Designing a minibinder against the plasmid stabilization protein ParE

The target is bacterial ParE: MILSWKKQKKDIQNILKMKIEWTLVSKDDYWNNIEYLESRWSETEVLNFINEVDHSLNLLLKNNIIFKESDYKNVYKLVIIKQITMYYSIENETIYLLRFWNNYQDLNTFKLK

The starting binder is: MKKIKIDVINDGGNIVLKIVITKPDGKEVEMKASPPNSPGLEYLVEKRLKSKEHQEKFLKAFKRAYDNAKTEEQKEEAEEIKEKMEELFSQ

Co-folded model of the target and the binder:
């Protein structure tokens, strides 16, 4: 998406712009975490999660900011809210959302991909 | 959740859907999208925005943004938002 005058700047950014790709696992995680937050926490936490994901994705797209690298090579992570960490990778100008991990669950079930 | 407002605005030359949520503590949270295809937006529409009141407010906001658009690209952005929102409303 190109913003503005601004039109000339938008065209340059469009040429170099990253895009977001939601993997099936990340979509599934996203919905499972909403259900978790609704049932075990509150609607406030659900709305915070939705907002913080949206904000973080906008940061990644706008400024190509890279957050902390995870224990997996070329996989980055960001704590969205205290309960949930987002994992992503970047390839071919595409940001792949890999997981939204519930930080309170057993690490033995953690898998990327 | 105290209040949700929906609008369609020109944000720096792009037409975007804007949702403002007032939390129970009174603080506001803002989301912007074009096109509105995120799982978070789908959740909000499904749970909070399917009322006749919100659908009517959305349609008015769309018409205002479309009629005020200065470029064909902006009109296309507004129409893309409308198409997605109508899809979500119909579910």
């Amino acid at each position: 998406m190109i913003l503005s005058w601004k039109k000339q700047k938008k065209d340059i950014q469009n040429i170099l712009k990253m895009k977001i790709e939601w993997t099936l696992v990340s979509k599934d995680d996203y919905w499972n975490n909403i259900e978790y937050l609704e049932s075990r926490w509150s609607e406030t936490e659900v709305l915070n999660f939705i907002n913080e994901v949206d904000h973080s994705l906008n940061l990644l797209l706008k400024n190509n900011i890279i957050f902390k690298e995870s224990d997996y090579k070329n996989v980055y992570k960001l704590v969205i809210i205290k309960q949930i960490t987002m994992y992503y990778s970047i390839e071919n100008e595409t940001i792949y959302l890999l997981r939204f991990w519930n930080n309170y669950q057993d690490l033995n079930t953690f898998k990327l991909k | 959740m105290k209040k949700i407002k929906i609008d369609v605005i020109n944000d720096g030359g792009n037409i975007v859907l804007k949702i403002v949520i007032t939390k129970p503590d009174g603080k506001e949270v803002e989301m912007k999208a074009s096109p509105p295809n995120s799982p978070g937006l789908e959740y909000l529409v499904e749970k909070r925005l399917k009322s006749k009141e919100h659908q009517e407010k959305f349609l008015k906001a769309f018409k205002r943004a479309y009629d005020n658009a200065k470029t064909e690209e902006q009109k296309e952005e507004a129409e893309e938002i409308k198409e997605k929102m109508e899809e979500l409303f119909s579910q």

All structures and binding effects here are computed, not measured.

1. Q: Does swapping the binder's leucine 44 to glutamate gain or lose predicted affinity relative to the template, the best design so far?

A: It loses predicted affinity. Leu44, in the binder's first helix, rests against target Ile50, whereas the glutamate candidate cannot be placed reliably on ParE. A charged group probably suits this nonpolar spot poorly. The starting design remains the template.

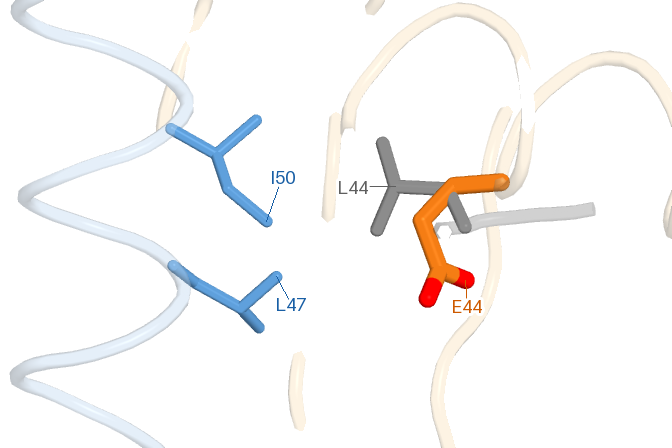
Leucine 44 to glutamate near target Leu47 and Ile50, with the old side chain gray, the new one orange and target residues blue. In every panel, a dashed line is a polar contact in that particular model; the description keeps to bonds found in a majority of the models.

2. Q: Do asparagine 14 to valine and proline 24 to leucine together improve or worsen predicted binding?

A: Neither; they look neutral. Binder position 14, in the second strand, has no lasting target contact either way, and the loop residue Pro24 only grazes target Thr44, which leucine does not engage. The binder shifts, but the template stays.

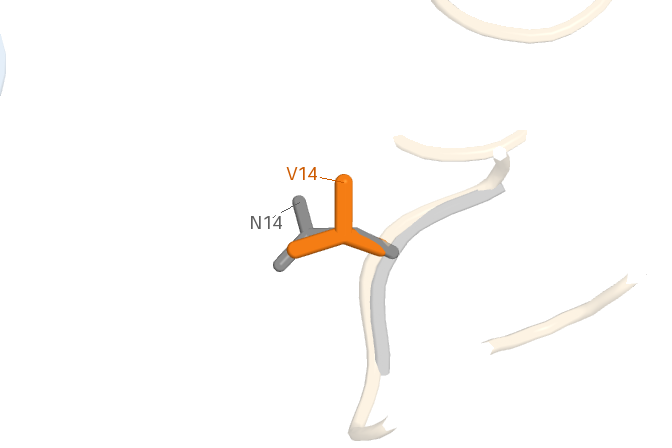
Asparagine 14 to valine, with no target residue near enough to draw.

3. Q: True or false: with serine 34 to alanine and proline 39 to glutamate, the binder is predicted to bind less tightly than the template.

A: False; predicted binding is roughly equal. Binder loop position 34 makes no stable contact before or after. Pro39, in the first helix, lies against target Trp22, Tyr30 and Trp31. In a shifted pose, Glu39 keeps the first two, reaches target Lys27 and hydrogen-bonds to Trp31, apparently an even trade. Neither swap is kept.

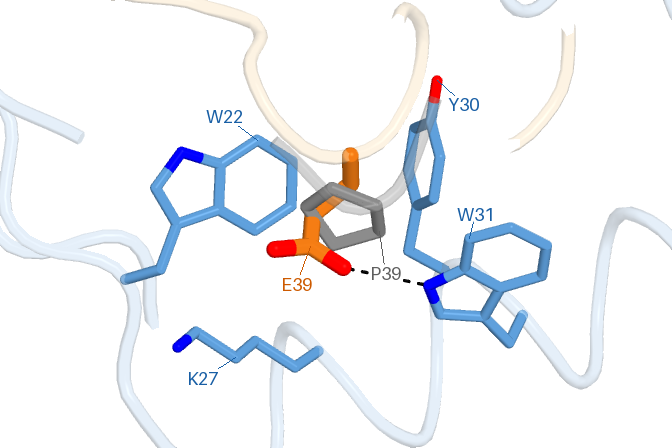
Proline 39 to glutamate among target Trp22, Lys27, Tyr30 and Trp31.

4. Q: Is predicted binding enhanced by asparagine 14 to isoleucine with methionine 31 to valine?

A: No, it is essentially unaltered in the model. Binder position 14 still has no firm contact. In the third strand, Met31 touches target Ile50 and Asp54, while the shorter valine touches Ile50 and Asn51. As the binder moves, its Val29 gains target Leu47 and its Pro39 loses target Trp31. These changes may cancel, and the template stands.

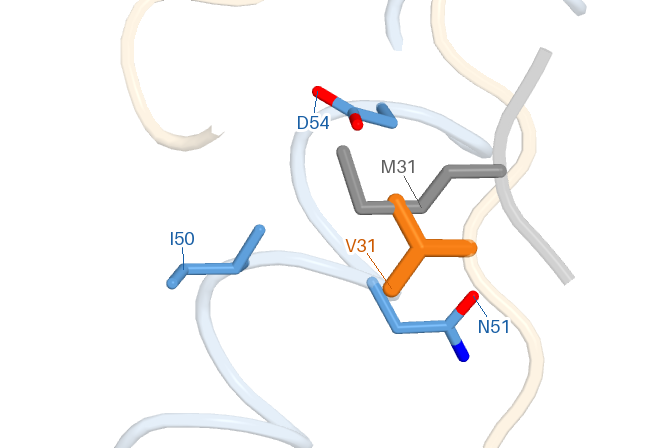
Methionine 31 to valine beside target Ile50, Asn51 and Asp54.

5. Q: Hypothetically, would leucine 44 to glutamine make the binder worse or better?

A: Much worse, by prediction. The template's contact with target Ile50 gives way to a complex with no trustworthy arrangement. Glutamine is uncharged, so the shared problem with glutamate is probably polarity where a hydrocarbon side chain belongs. Leu44 stays.

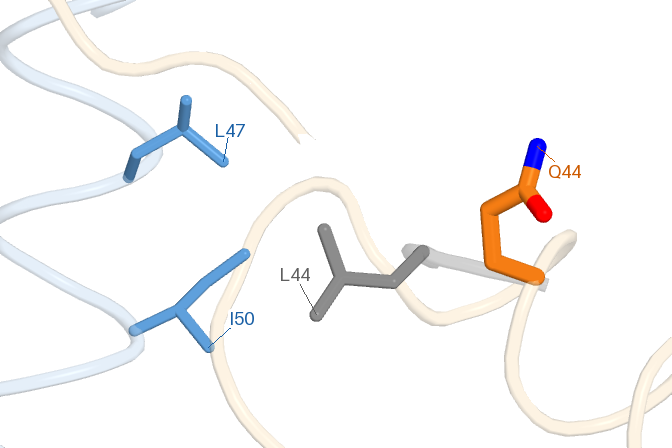
Leucine 44 to glutamine, overlaid on the earlier pose near target Leu47 and Ile50.

6. Q: Explain whether valine 29 to asparagine gains or loses predicted affinity compared with the template.

A: It gains predicted affinity. Both side chains, on the binder's third strand, lie against target Asn51, and the pose shifts. An amide may be a better neighbor for that polar residue, though no new hydrogen bond appears to confirm this. The candidate becomes the template.

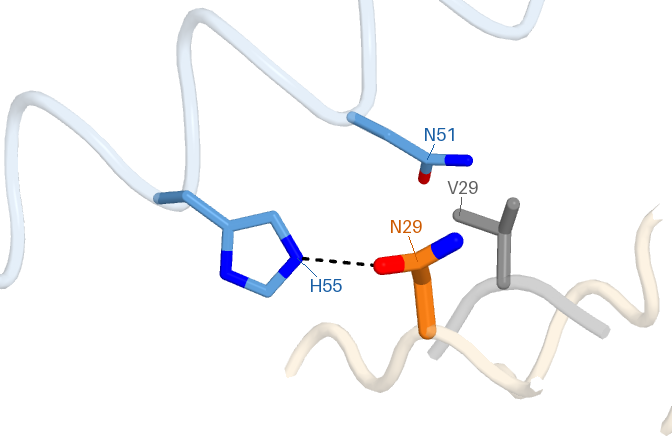
Valine 29 to asparagine near target Asn51 and His55.

7. Q: Can you tell me whether tyrosine 43 to glutamate with leucine 44 to isoleucine improves or worsens predicted binding?

A: The pair greatly worsens it in the model. Binder Tyr43 spreads over target Trp31, Ile34, Val46 and Ile50, and Leu44 also meets Ile50. The candidate has no dependable binding pose. Replacing a ring with a charge on this greasy patch is a plausible cause, but the two swaps cannot be separated here. Both are dropped.

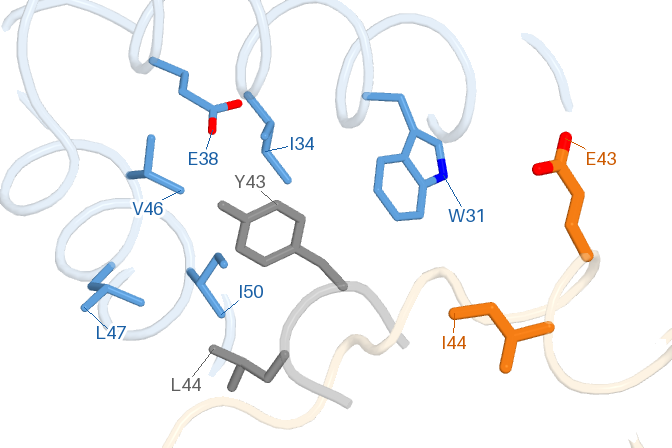
Tyrosine 43 to glutamate and leucine 44 to isoleucine, overlaid on the earlier pose by target Trp31, Ile34, Val46 and Ile50.

8. Q: True or false: the methionine 1 to serine candidate is expected to bind less tightly than the template.

A: True, it is predicted to bind less tightly. Neither residue at the binder's tip holds on to the target, but the pose moves and binder Asn29 loses target Asn51. Any effect seems indirect, and Met1 is retained.

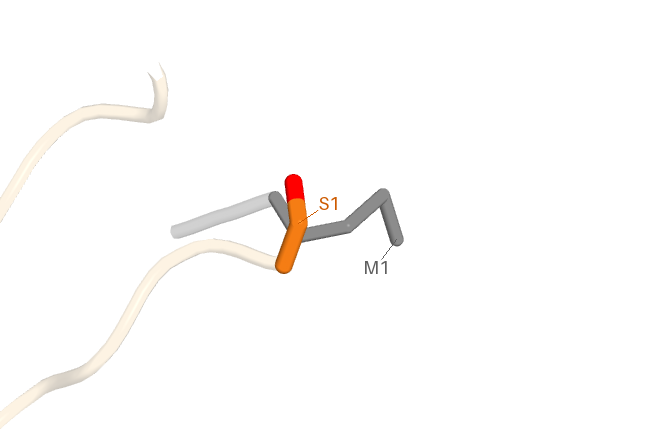
Methionine 1 to serine, with no target residue within drawing range.

9. Q: Is predicted binding enhanced by glutamate 77 to glutamine?

A: No, predicted binding is diminished. This position in the binder's third helix has no persistent target contact with either residue, so the contacts leave the loss unexplained. The template is unchanged.

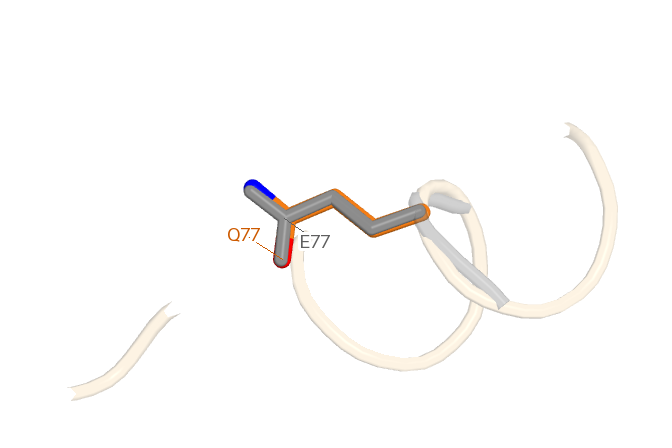
Glutamate 77 to glutamine, with no target residue close enough to show.

10. Q: Would glutamate 30 to histidine be expected to make binding worse or better?

A: Worse, in the prediction. Glu30, on the binder's third strand, brushes target Asp54, and histidine brushes Asn51 instead. The binder repositions, gaining a salt bridge from its Lys2 to target Glu43, but its Asn29, Met31 and Leu44 lose target Asn51, Asp54 and Ile50, respectively. Those losses probably outweigh the gain, and the swap is discarded.

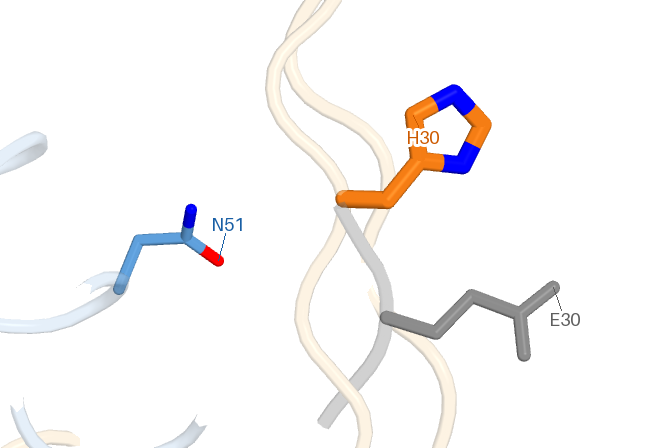
Glutamate 30 to histidine beside target Asn51.

11. Q: Explain whether methionine 31 to valine with arginine 48 to tyrosine gains or loses predicted affinity.

A: It gains a great deal of predicted affinity. Binder position 31 trades target Ile50 and Asp54 for Leu47 and Asn51. In the first helix, Arg48's salt bridge to target Glu43 becomes a tyrosine hydrogen bond, with the ring lying against Glu43 and Leu47. In the new pose, binder Lys2 pairs with target Glu43, binder Lys23 hydrogen-bonds to target Thr44, and binder Asn29 moves from target Asn51 to Leu47.

Fuller coverage of the nonpolar Leu47 may explain the gain. Val31 was part of a neutral pair in candidate 4, which hints at a role for the tyrosine, but neither swap is tested alone. Both enter the template.

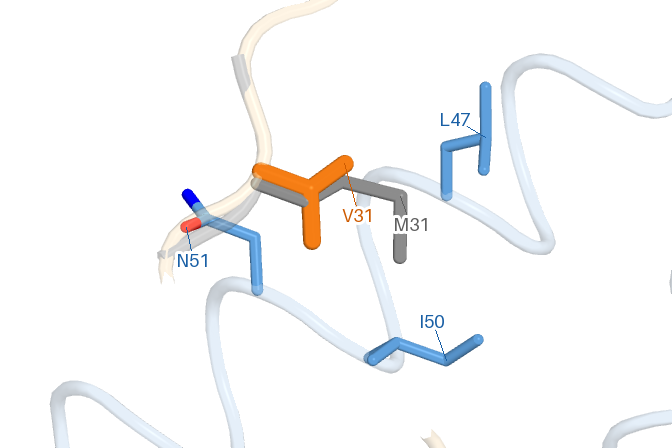
Methionine 31 to valine among target Leu47, Ile50 and Asn51.

12. Q: Does asparagine 29 to phenylalanine improve or worsen predicted binding?

A: It worsens it sharply in the model. Phenylalanine still touches target Leu47, but binder Val31 loses that residue, and the backbone hydrogen bonds from binder Lys32 and Ser34 to target Asn51 and Asp54 disappear. The bulky ring probably pries the strand away. Asn29 stays.

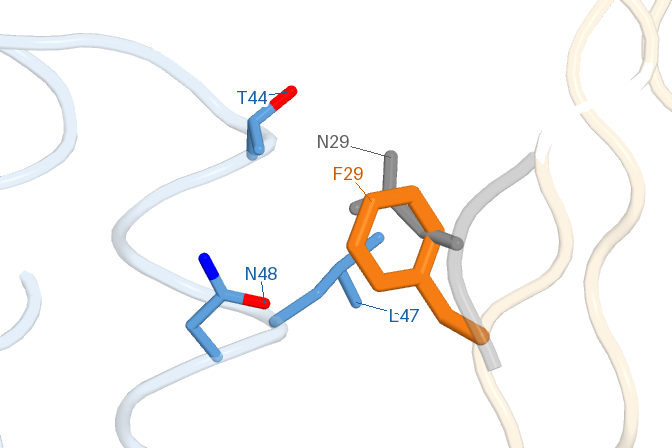
Asparagine 29 to phenylalanine near target Thr44, Leu47 and Asn48.

13. Q: True or false: tyrosine 43 to isoleucine gives weaker predicted binding than the template.

A: True, predicted binding is far weaker. Binder Tyr43 covers target Trp31, Ile34, Glu38, Val46 and Ile50 and hydrogen-bonds to Glu38. With isoleucine, no convincing pose emerges. Being hydrophobic is apparently not enough: the site seems to need the ring's reach, its hydroxyl, or both. The tyrosine remains.

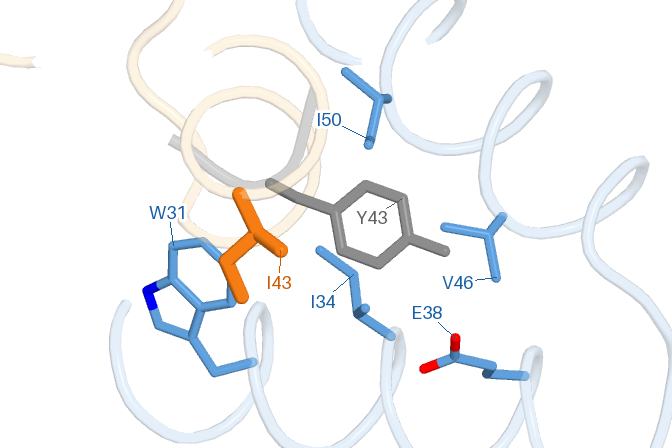
Tyrosine 43 to isoleucine, overlaid on the earlier pose among target Trp31, Ile34, Glu38, Val46 and Ile50.

14. Q: Is predicted binding enhanced by lysine 23 to tyrosine?

A: Yes, predicted binding is enhanced. Lys23, on the binder's second strand, hydrogen-bonds to target Thr44. Tyrosine instead both hydrogen-bonds to and leans on target Glu43, while binder Asn29 takes over Thr44 and binder Asn14 reaches target Asn58. These gains seem to outweigh the lost contacts of binder Ile21, Asn37 and Ser38 with target Leu47, Leu57 and Asp54, respectively. This is the new template.

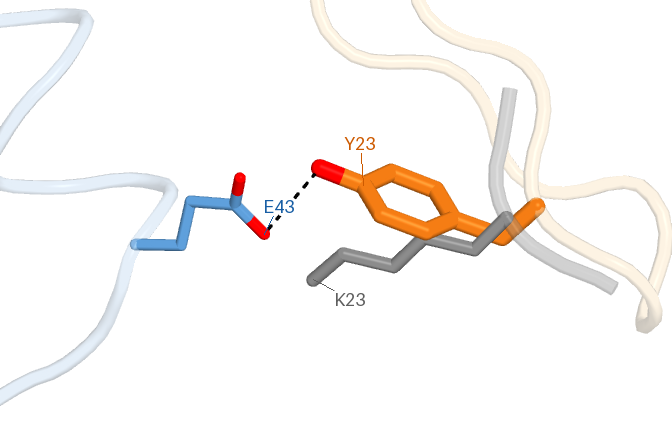
Lysine 23 to tyrosine beside target Glu43.

15. Q: Hypothetically, would tyrosine 48 to aspartate make the binder worse or better?

A: Far worse, by prediction. Binder Tyr48 hydrogen-bonds to target Glu43 and covers Leu47, whereas aspartate puts a negative charge next to Glu43, probably repelling it. Binder Val31 also loses target Ile50 and Asn51, and binder Asn14 loses target Asn58. New contacts from binder Asn37 and Ser38 do not appear to compensate. Tyr48 is kept.

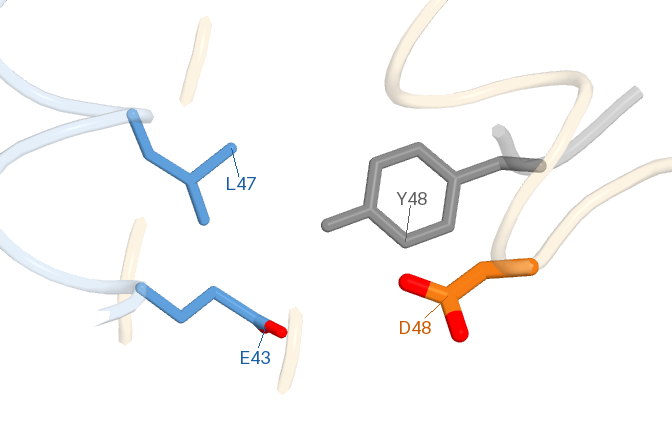
Tyrosine 48 to aspartate near target Glu43 and Leu47.

16. Q: Explain whether proline 39 to valine gains or loses predicted affinity.

A: Neither; predicted affinity is conserved. Valine keeps proline's contacts with target Trp22, Tyr30 and Trp31 and adds Lys27, while binder Gly40 loses its backbone hydrogen bond to Tyr30. Together with candidate 3, this suggests a tolerant position. The template keeps proline.

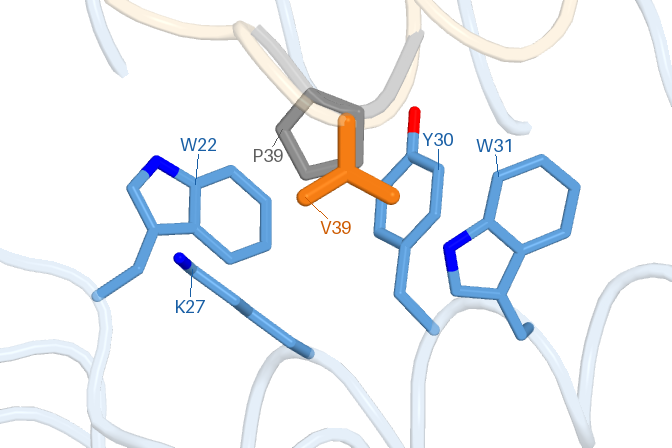
Proline 39 to valine among target Trp22, Lys27, Tyr30 and Trp31.

17. Q: Can you tell me whether glycine 12 to glutamine with glycine 13 to tryptophan improves or worsens predicted binding?

A: Neither; the pair looks neutral. Both binder loop glycines skim target Lys62. Gln12 makes no lasting contact, while Trp13 settles on target His55 and Leu59. Binder Asn14 gains a hydrogen bond to target Asn58, and binder Glu77 a salt bridge to Lys62. It is unclear why these additions bring no predicted benefit, and the swaps are not adopted.

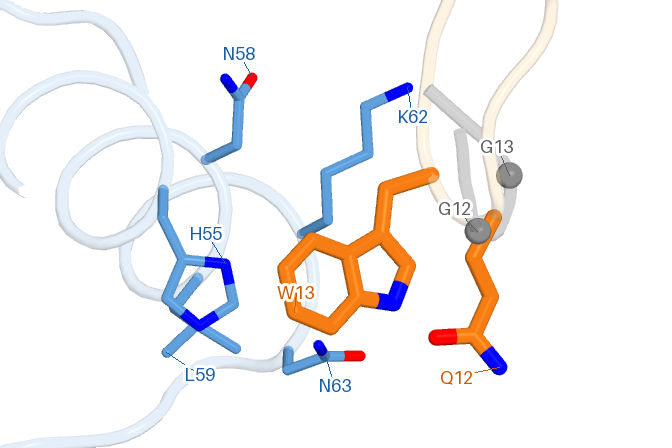
Glycine 12 to glutamine and glycine 13 to tryptophan near target His55, Asn58, Leu59 and Lys62.

18. Q: True or false: asparagine 37 to glutamate with glycine 40 to serine lowers predicted affinity.

A: True, the candidate is predicted to bind less tightly. Binder loop residue Asn37 hydrogen-bonds to target Tyr30 and the Ile50 backbone and touches Asp54; glutamate makes only a backbone hydrogen bond to target Trp22. Binder Gly40's backbone bond to Tyr30 gives way to glancing serine contacts. Binder Ser34 and Pro36 lose hydrogen bonds too. A charge near Asp54 or crowding at position 40 could each disturb this network. Neither swap is kept.

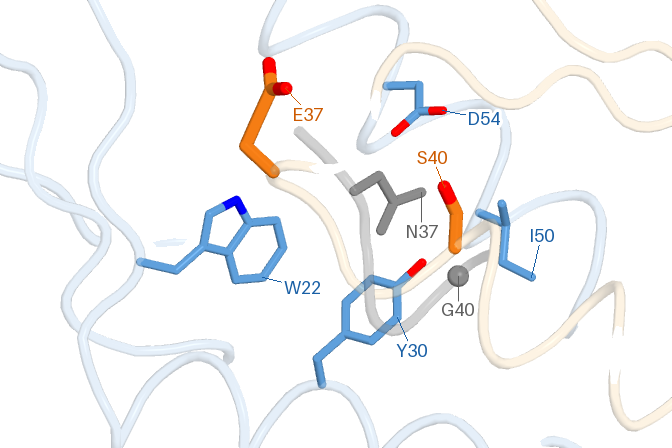
Asparagine 37 to glutamate and glycine 40 to serine near target Trp22, Tyr30, Ile50 and Asp54.

19. Q: Is predicted binding enhanced by lysine 47 to arginine?

A: No, it is essentially unaltered in the model. Lys47, in the binder's first helix, forms a salt bridge with target Glu38, and arginine bridges both Glu38 and Glu43. The extra pairing may add little because Glu43 already has several partners. The template stands.

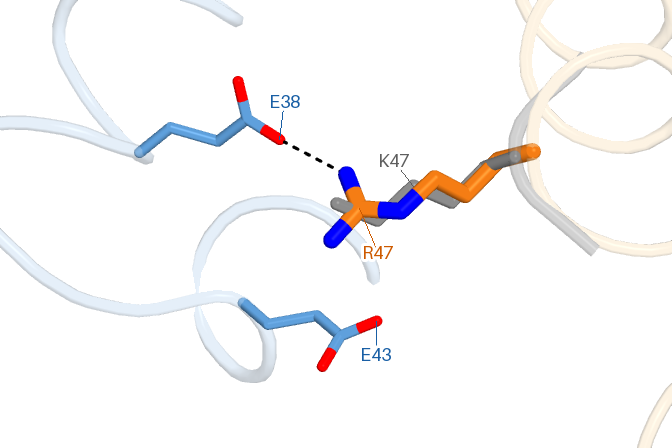
Lysine 47 to arginine with target Glu38 and Glu43.

The best design overall is candidate 14, which carries lysine 23 to tyrosine, valine 29 to asparagine, methionine 31 to valine and arginine 48 to tyrosine. It is predicted to bind far better than the starting binder, with a confidently modelled interface.

Its sequence is: MKKIKIDVINDGGNIVLKIVITYPDGKENEVKASPPNSPGLEYLVEKYLKSKEHQEKFLKAFKRAYDNAKTEEQKEEAEEIKEKMEELFSQ

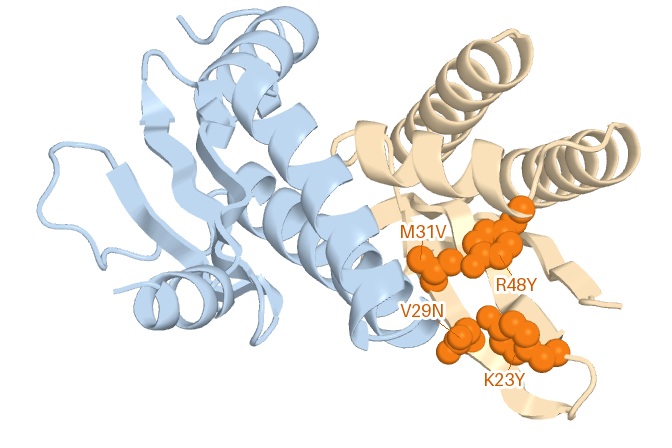
The whole final complex, with the target pale blue, the binder pale orange and side chains that differ from the start as orange spheres.

Against ParE, the predictions favor a binder that covers the nonpolar patch of target Trp31, Ile34, Val46 and Ile50 with tyrosine at binder position 43, which also hydrogen-bonds to target Glu38, and keeps leucine at 44. Around target Glu43 and Leu47, they favor tyrosines at binder positions 23 and 48, combining a hydrogen bond with ring packing. Lysine or arginine at binder position 47 pairs with target Glu38.

On the binder's third strand, they favor the compact Asn29 and Val31, with the neighboring backbone close enough to hydrogen-bond to target Asn51 and Asp54. Binder Asn37 and Gly40 are best kept for their bonds to target Tyr30, while position 39 tolerates several side chains against the target's aromatic rings.

The predictions argue against polar residues at binder position 44, giving up the ring at 43, an acid at 48 and a bulky ring at 29. Extra contacts at the rim, near target His55 and Lys62, bring no predicted gain.